Biochemist: What are we starting from?
The target, an HPt domain-containing protein from an unclassified Arthrobacter: MPLVDPVVLQDLEDELGQPDLVTNFAKDYVRLWEQRERRLIASLANQDRAAALDAVISLKVSSTMVGALRLAGLAQALESAVRRGDLGGGFFPELISAHGWATVNELRAQYLQHRG
The starting design, a 63-residue minibinder: MSKKLKKLRKAFKLFSEEFPNPSPSPLEIIEAAASSEDDDLSPEEIFEKMKEEMEKLKEKEKQ

In silico complex, binder last:
């Protein structure tokens, strides 16, 4: 079962009528992933609730838009925990990190490989 | 397709029609616009917030 739903990006291409905008959007998702991961991990480690909330909402939004629905679901679960004040979230950062790298690899291999 | 995804895509469409080559990237702009506490924003309100966030990010780049 794929981590990236290819219908989501195809629908975005159809709606915008400009496939290059979507390709660049997906390239930016890949390019910014490690920085996004670092922001999330650092904010949780610092127990900075506002920064953690900002980081996890950013992850949820970007993942939703590229069709990374499992990762978006994990981000939603972590967002709920952060809103409750549970910044000691155990394995959530590790789970999000692993799914994020897998998602980026799939997006690169399945969507971006043949797009310039 | 989720209701949230549809709103974000409409906002992105509105933004791309007005700003075809934005700086910074549309991903960074929509992330900043959507990180607010209010998930009830219409696509048009998200678009207006995207314009505000783009200007804030551009000002930071000049510093």
């Amino acid at each position: 079962m794929p981590l990236v739903d290819p219908v989501v990006l195809q629908d975005l291409e159809d709606e915008l009528g400009q496939p290059d905008l979507v390709t660049n959007f997906a390239k930016d998702y890949v390019r910014l992933w490690e920085q996004r991961e670092r922001r999330l991990i650092a904010s949780l480690a610092n127990q900075d609730r506002a920064a953690a909330l900002d980081a996890v909402i950013s992850l949820k939004v970007s993942s939703t838009m590229v069709g990374a629905l499992r990762l978006a679901g994990l981000a939603q679960a972590l967002e709920s925990a952060v809103r409750r004040g549970d910044l000691g979230g155990g394995f959530f950062p590790e789970l999000i990190s692993a799914h994020g790298w897998a998602t980026v690899n799939e997006l690169r291999a399945q969507y971006l490989q043949h797009r310039g | 397709m989720s209701k949230k995804l549809k709103k974000l895509r409409k906002a992105f469409k509105l933004f791309s029609e007005e700003f075809p080559n934005p700086s910074p990237s549309p991903l960074e702009i929509i992330e900043a616009a959507a990180s607010s506490e209010d998930d009830d924003l219409s696509p048009e309100e998200i678009f207006e917030k995207m314009k505000e966030e783009m200007e804030k990010l551009k000002e930071k780049e000049k510093q």
How does it sit?

Structural biologist: Every structure and binding outcome here is computed, not measured. The binder lays two helices against the target. On the first, L5, L8 and F12 cover target M65, with F12 also reaching target L12, L16 and F25, while R9 forms a salt bridge with target E15. On the second, L27 and I30 meet target F25, and E31 pairs with target R36 and hydrogen-bonds to target S62. Each design is compared with the incumbent, the best so far.

Biochemist: What does S25→R/L27→F/E31→D do?

Structural biologist: It is predicted to diminish binding. Binder R25 gives up serine's hydrogen bond to target D28 and sits near the like-charged target R31. Binder F27 reaches further, but the shorter D31 loses the salt bridge to target R36. Any of these could contribute, and the starting design stays.

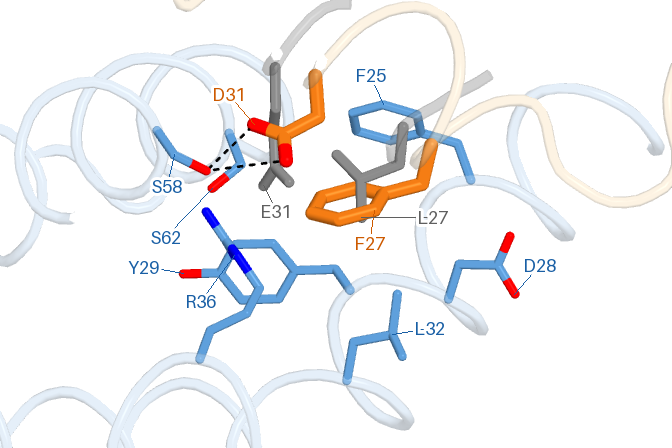
L27→F and E31→D near target F25, R36 and S58, with old side chains gray, new ones orange and target residues blue. Only one of the repeated predictions is pictured each time, with dashes for its possible hydrogen bonds; a bond that most other predictions lack is treated as absent in the text.

Biochemist: And F47→L?

Structural biologist: Predicted binding is about the same. This position on the binder's third helix has no lasting contact with the target either way. The edit is set aside.

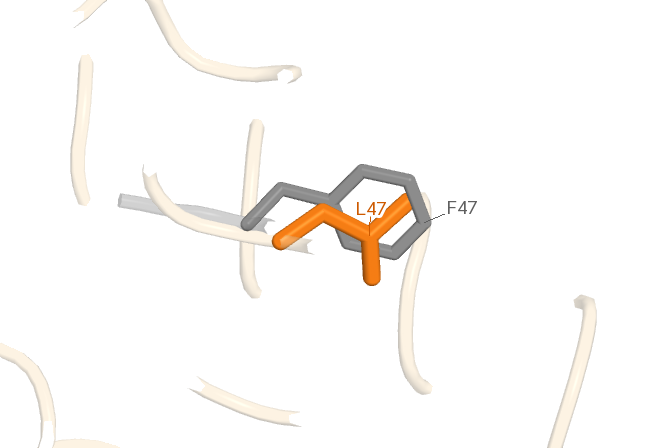
F47→L, with no target residue close enough to draw.

Biochemist: How about R9→K/K13→M/L27→I?

Structural biologist: It is predicted to leave binding essentially unchanged, so the incumbent stands. Binder K9 keeps the salt bridge to target E15, and I27 has the same neighbours as leucine. Binder M13 still touches target L16 but loses a hydrogen bond to the target's E15 backbone.

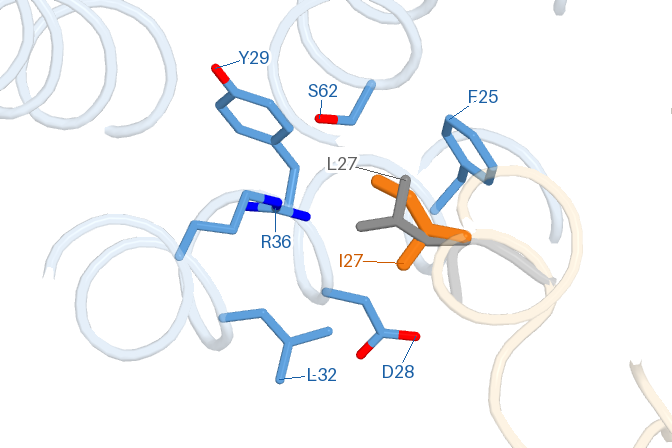
L27→I beside target F25, D28, Y29 and S62.

Biochemist: What about E17→K/I29→L/K60→E?

Structural biologist: No real change in binding is predicted, and none is kept. All these positions lie away from the target, which probably explains why reversing charges matters so little.

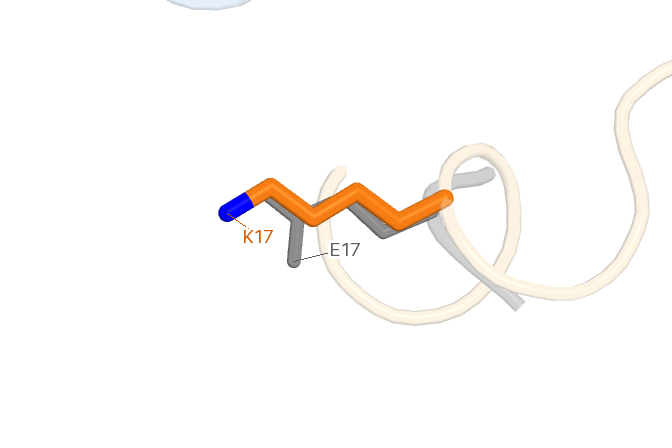
E17→K, with no target residue within drawing range.

Biochemist: And S35→K?

Structural biologist: This is predicted to boost binding. The binder's serine only grazed target D54 and I57. Lysine, longer and positive, forms a salt bridge with target D54 and a hydrogen bond to target S58, the likely source of the gain. This becomes the incumbent.

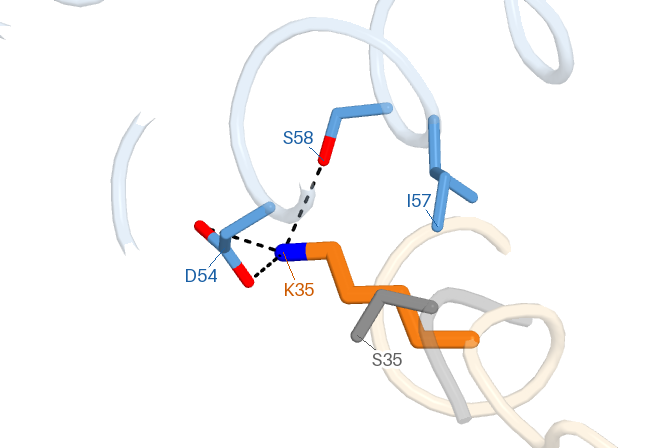
S35→K near target D54, I57 and S58.

Biochemist: What comes of P26→F/A34→M/K35→S/M54→F?

Structural biologist: Predicted binding holds level, and the incumbent stays. Binder S35 forfeits the salt bridge to target D54, but F26 rests against target F25, which proline only brushed, perhaps compensating. Binder M34 touches target V61 as alanine did, and F54 lies outside the interface.

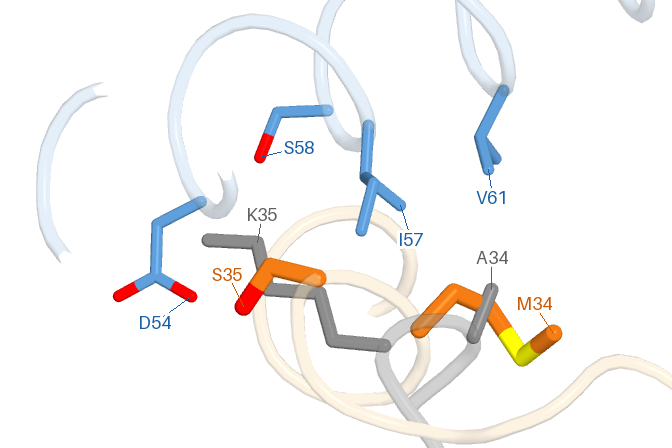
K35→S and A34→M near target D54, S58 and V61.

Biochemist: And K13→L/L27→P/I30→T?

Structural biologist: It is predicted to diminish binding greatly and is dropped. Binder L13 keeps contact with target L16, but P27 loses target Y29 and S62, and the smaller, polar T30 scarcely reaches target F25 and M65. Thinner hydrophobic cover is a plausible cause, and proline may also disturb the helix.

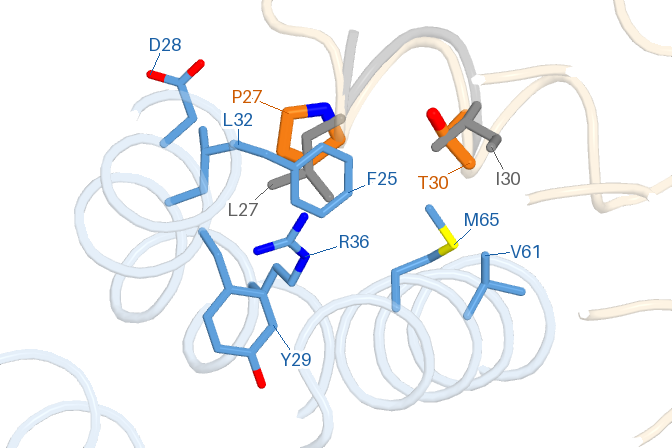
L27→P and I30→T near target F25, Y29 and M65.

Biochemist: What does L5→M do?

Structural biologist: Binding is predicted to stay much as it was. Binder M5 adds target V61 to leucine's contacts with target T64 and M65, while binder L8 slips off that methionine. The edit is not retained.

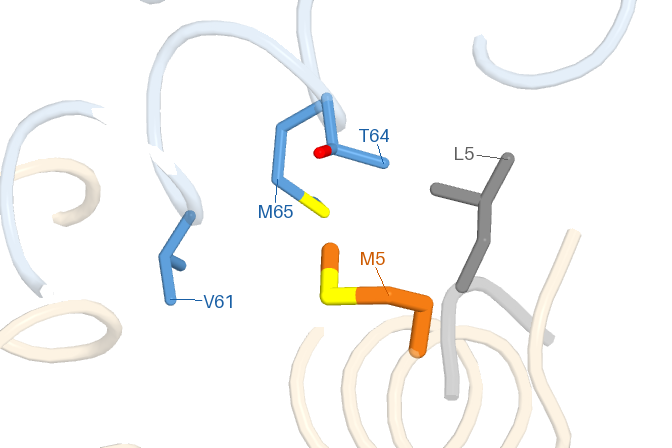
L5→M beside target V61, T64 and M65.

Biochemist: How does P26→Q/K35→S/E53→H/L57→E fare?

Structural biologist: It is predicted to diminish binding sharply, leaving the incumbent in place. Binder S35 manages a hydrogen bond to target D54 but no salt bridge, Q26 merely skims the target, and binder L5 and L8 lose target M65. Binder positions 53 and 57 are off the interface, though replacing leucine with a charge might unsettle the fold. K35→S appeared in a neutral design too, so it may not be the whole explanation.

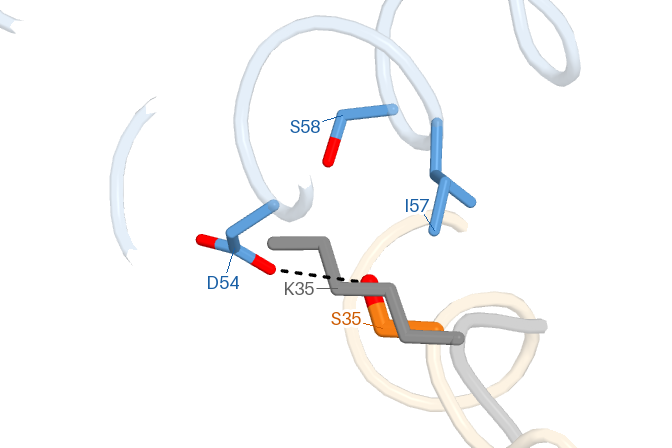
K35→S near target D54, I57 and S58.

Biochemist: And F12→M/P26→L/E53→K?

Structural biologist: The binding prediction hardly moves, so nothing carries forward. Binder M12 trades target L16 for M65, L26 settles against target L21 and F25, and K53 stays clear of the target. Binder S16 gains hydrogen bonds to target Q18, while L8 loses target M65.

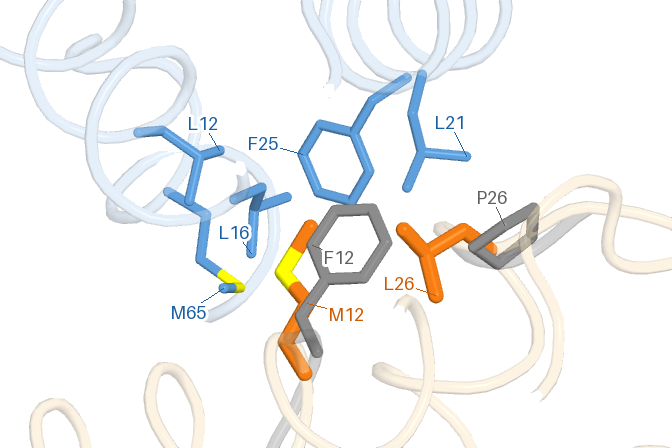
F12→M and P26→L among target L12, L16, L21, F25 and M65.

Biochemist: What about K10→E/K13→R/A34→E/K35→R?

Structural biologist: The set is predicted to diminish binding and is discarded. Binder R13 keeps its contact, but E10 sits near the negative target E15, and E34 puts a charge against the hydrophobic target V61. Binder R35 loses the salt bridge to target D54 and approaches the positive target R39. Mismatched charges probably share the blame.

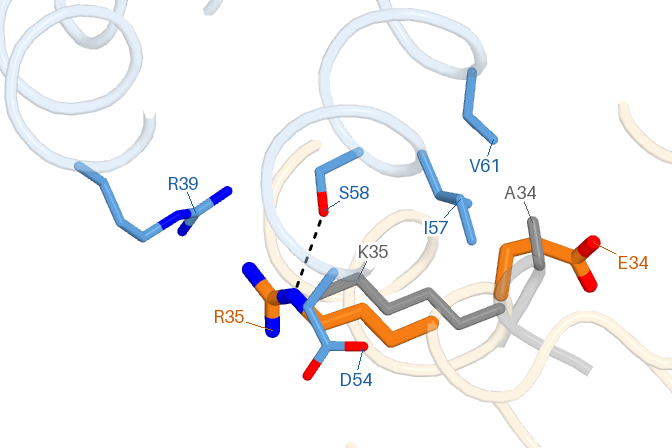
K35→R and A34→E near target R39, D54 and V61.

Biochemist: And S25→G/L27→F/K35→H?

Structural biologist: This is predicted to diminish binding, so the incumbent remains. Binder G25 has no hydroxyl to offer target D28, and H35 loses lysine's bonds to target D54 and S58. The bulkier binder F27 adds target L32, but the first helix loses some contacts.

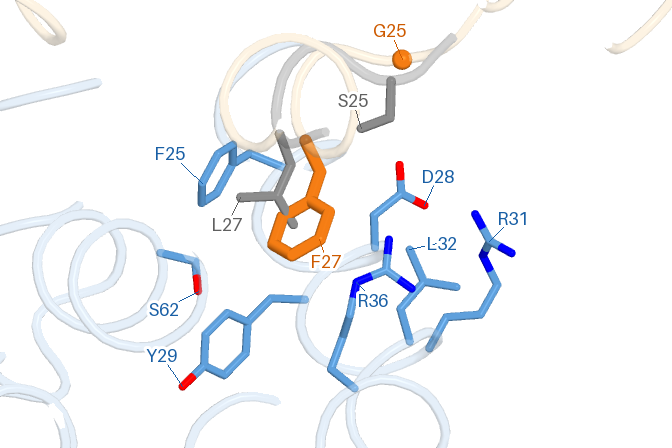
L27→F and S25→G near target F25, D28 and L32.

Biochemist: What does F12→M do alone?

Structural biologist: It is predicted to diminish binding and is not kept. Binder M12 gains target M65 but loses target L12, and binder E31 loses hold of target S58 and S62. Methionine may fill this hydrophobic patch less well than a ring without help from other edits.

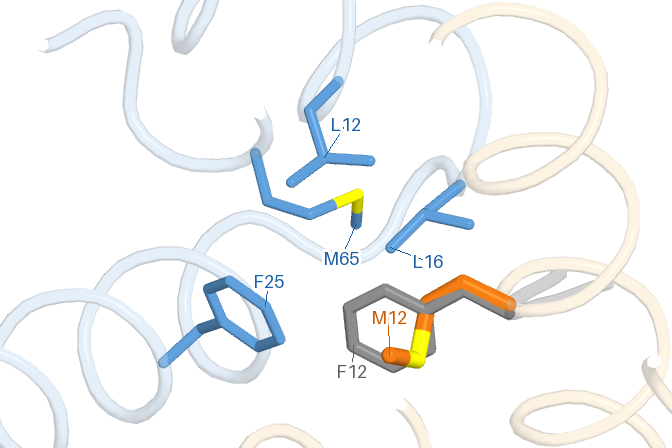
F12→M among target L12, L16, F25 and M65.

Biochemist: And L27→Y?

Structural biologist: Tyrosine is predicted to diminish binding, so leucine stays. The ring adds target L32, yet binder E31 loses target S62 and binder K35 loses its hydrogen bond to target S58. Together with the phenylalanine designs, this suggests that a ring here hinders the helix from seating.

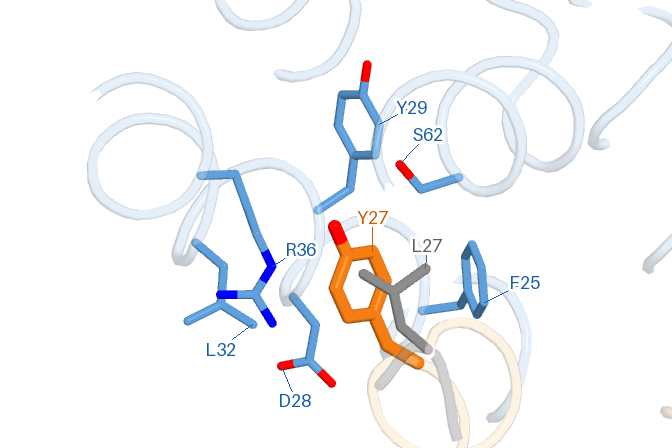
L27→Y near target F25, Y29, L32 and S62.

Biochemist: What happens with L5→M/F12→M/P26→L?

Structural biologist: The combination is predicted to boost binding and becomes the incumbent. Binder M5 adds target V61, M12 spans target L12, F25 and M65, and L26 covers target L21 and F25. Binder S16 also hydrogen-bonds to target Q18. Neither methionine helped alone, and the edits at 12 and 26 were neutral alongside E53→K, so the gain seems to depend on their fitting together.

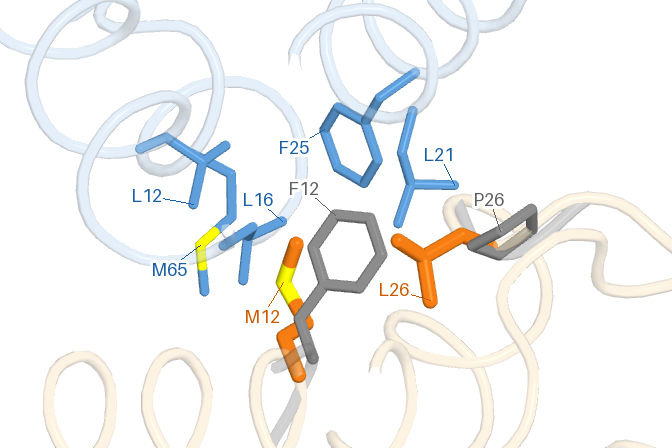
F12→M and P26→L beside target L12, L21, F25 and M65.

Biochemist: How about E31→D?

Structural biologist: It is predicted to diminish binding, and glutamate stays. Binder D31 keeps the salt bridge to target R36 but loses the hydrogen bond to target S62, which binder L27 also leaves. That bond vanished in neutral designs too, so aspartate's shorter reach may matter more than any particular contact.

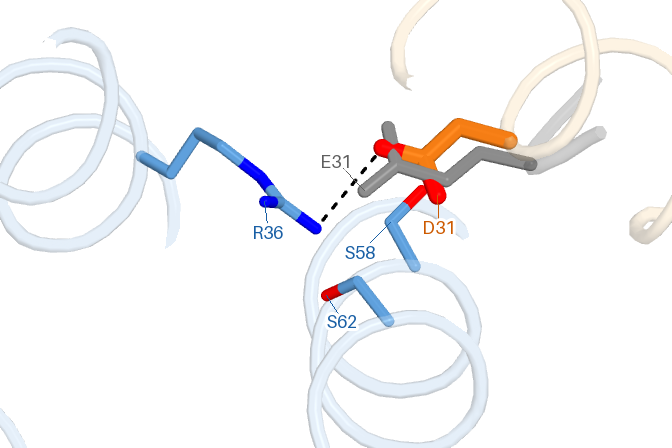
E31→D near target R36, S58 and S62.

Biochemist: And L8→I/P24→V/L27→Q/F47→L?

Structural biologist: This design is predicted to boost binding and takes over as incumbent. Binder Q27 keeps leucine's contacts with target F25, D28 and Y29, and adds hydrogen bonds to target R36 and the target's F25 backbone. Binder I8 holds target M65 but leaves V61, while V24 and L47 make no lasting contact. Glutamine is an appealing explanation, but no design isolates it.

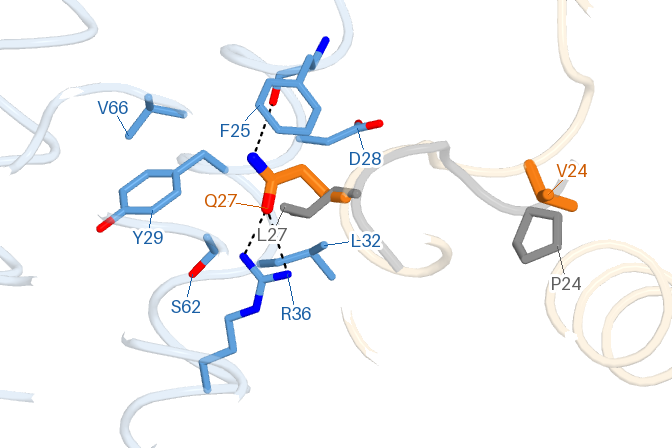
L27→Q and P24→V, with target F25, D28, Y29 and R36.

Biochemist: What about R9→A/K13→R/E28→K?

Structural biologist: These edits are predicted to diminish binding and are dropped. Binder A9 loses arginine's salt bridge to target E15 and its contacts with target D11, L12 and M65. Binder R13 takes up the bridge and K28 touches target L32, but that apparently cannot replace what the long arginine supplied.

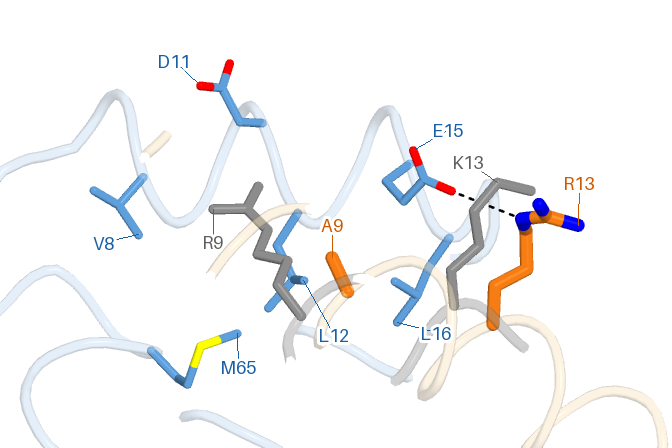
R9→A and K13→R near target D11, L12, E15 and M65.

Biochemist: And P22→S/E31→Q/E37→Q?

Structural biologist: It is predicted to diminish binding, so the incumbent holds. Neutral glutamines remove the salt bridges from binder E31 to target R36 and from binder E37 to target R83, and binder S22 loses proline's contact with target L21. The missing charges probably matter, though the effects cannot be separated.

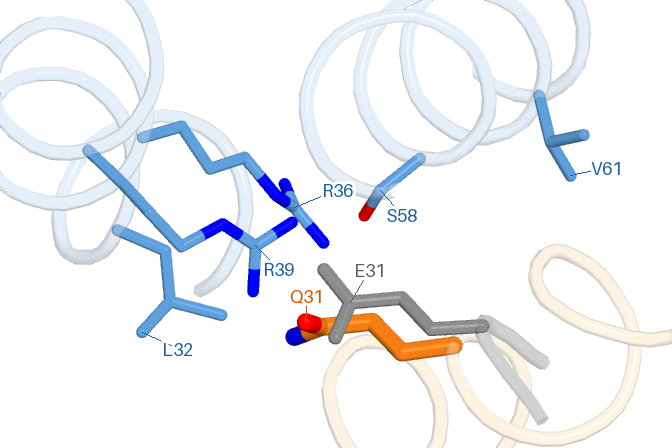
E31→Q near target L32, R36, R39 and S58.

Biochemist: Which design is best overall?

Structural biologist: The one carrying L5→M/L8→I/F12→M/P24→V/P26→L/L27→Q/S35→K/F47→L. Its modelled interface is confident, and it is predicted to bind far better than the start.
Its sequence: MSKKMKKIRKAMKLFSEEFPNPSVSLQEIIEAAAKSEDDDLSPEEILEKMKEEMEKLKEKEKQ

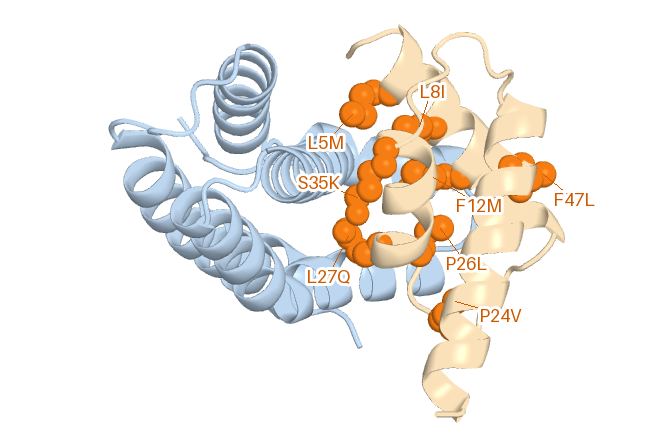
The final complex, with the target pale blue, the binder pale orange and changed side chains as orange spheres.

Biochemist: So what does this target want from a binder?

Structural biologist: The predictions favor hydrophobic cover over target L12, L21, F25, V61 and M65, supplied by binder M5, I8, M12, L26 and I30, with the methionines helping only in combination. Around that patch they favor long, complementary charges: binder R9 for target E15, E31 for target R36, K35 for target D54 and perhaps E37 for target R83. Binder S25 offers target D28 a hydrogen bond, and position 27 suits a medium-sized side chain, with glutamine adding polar bonds.

They disfavor rings at binder position 27 and a shortened acid at 31. Less certainly, because the edits came in groups, avoid proline at 27, a small polar residue at 30, alanine at 9, a neutral residue at 31, and charges facing like charges or target V61.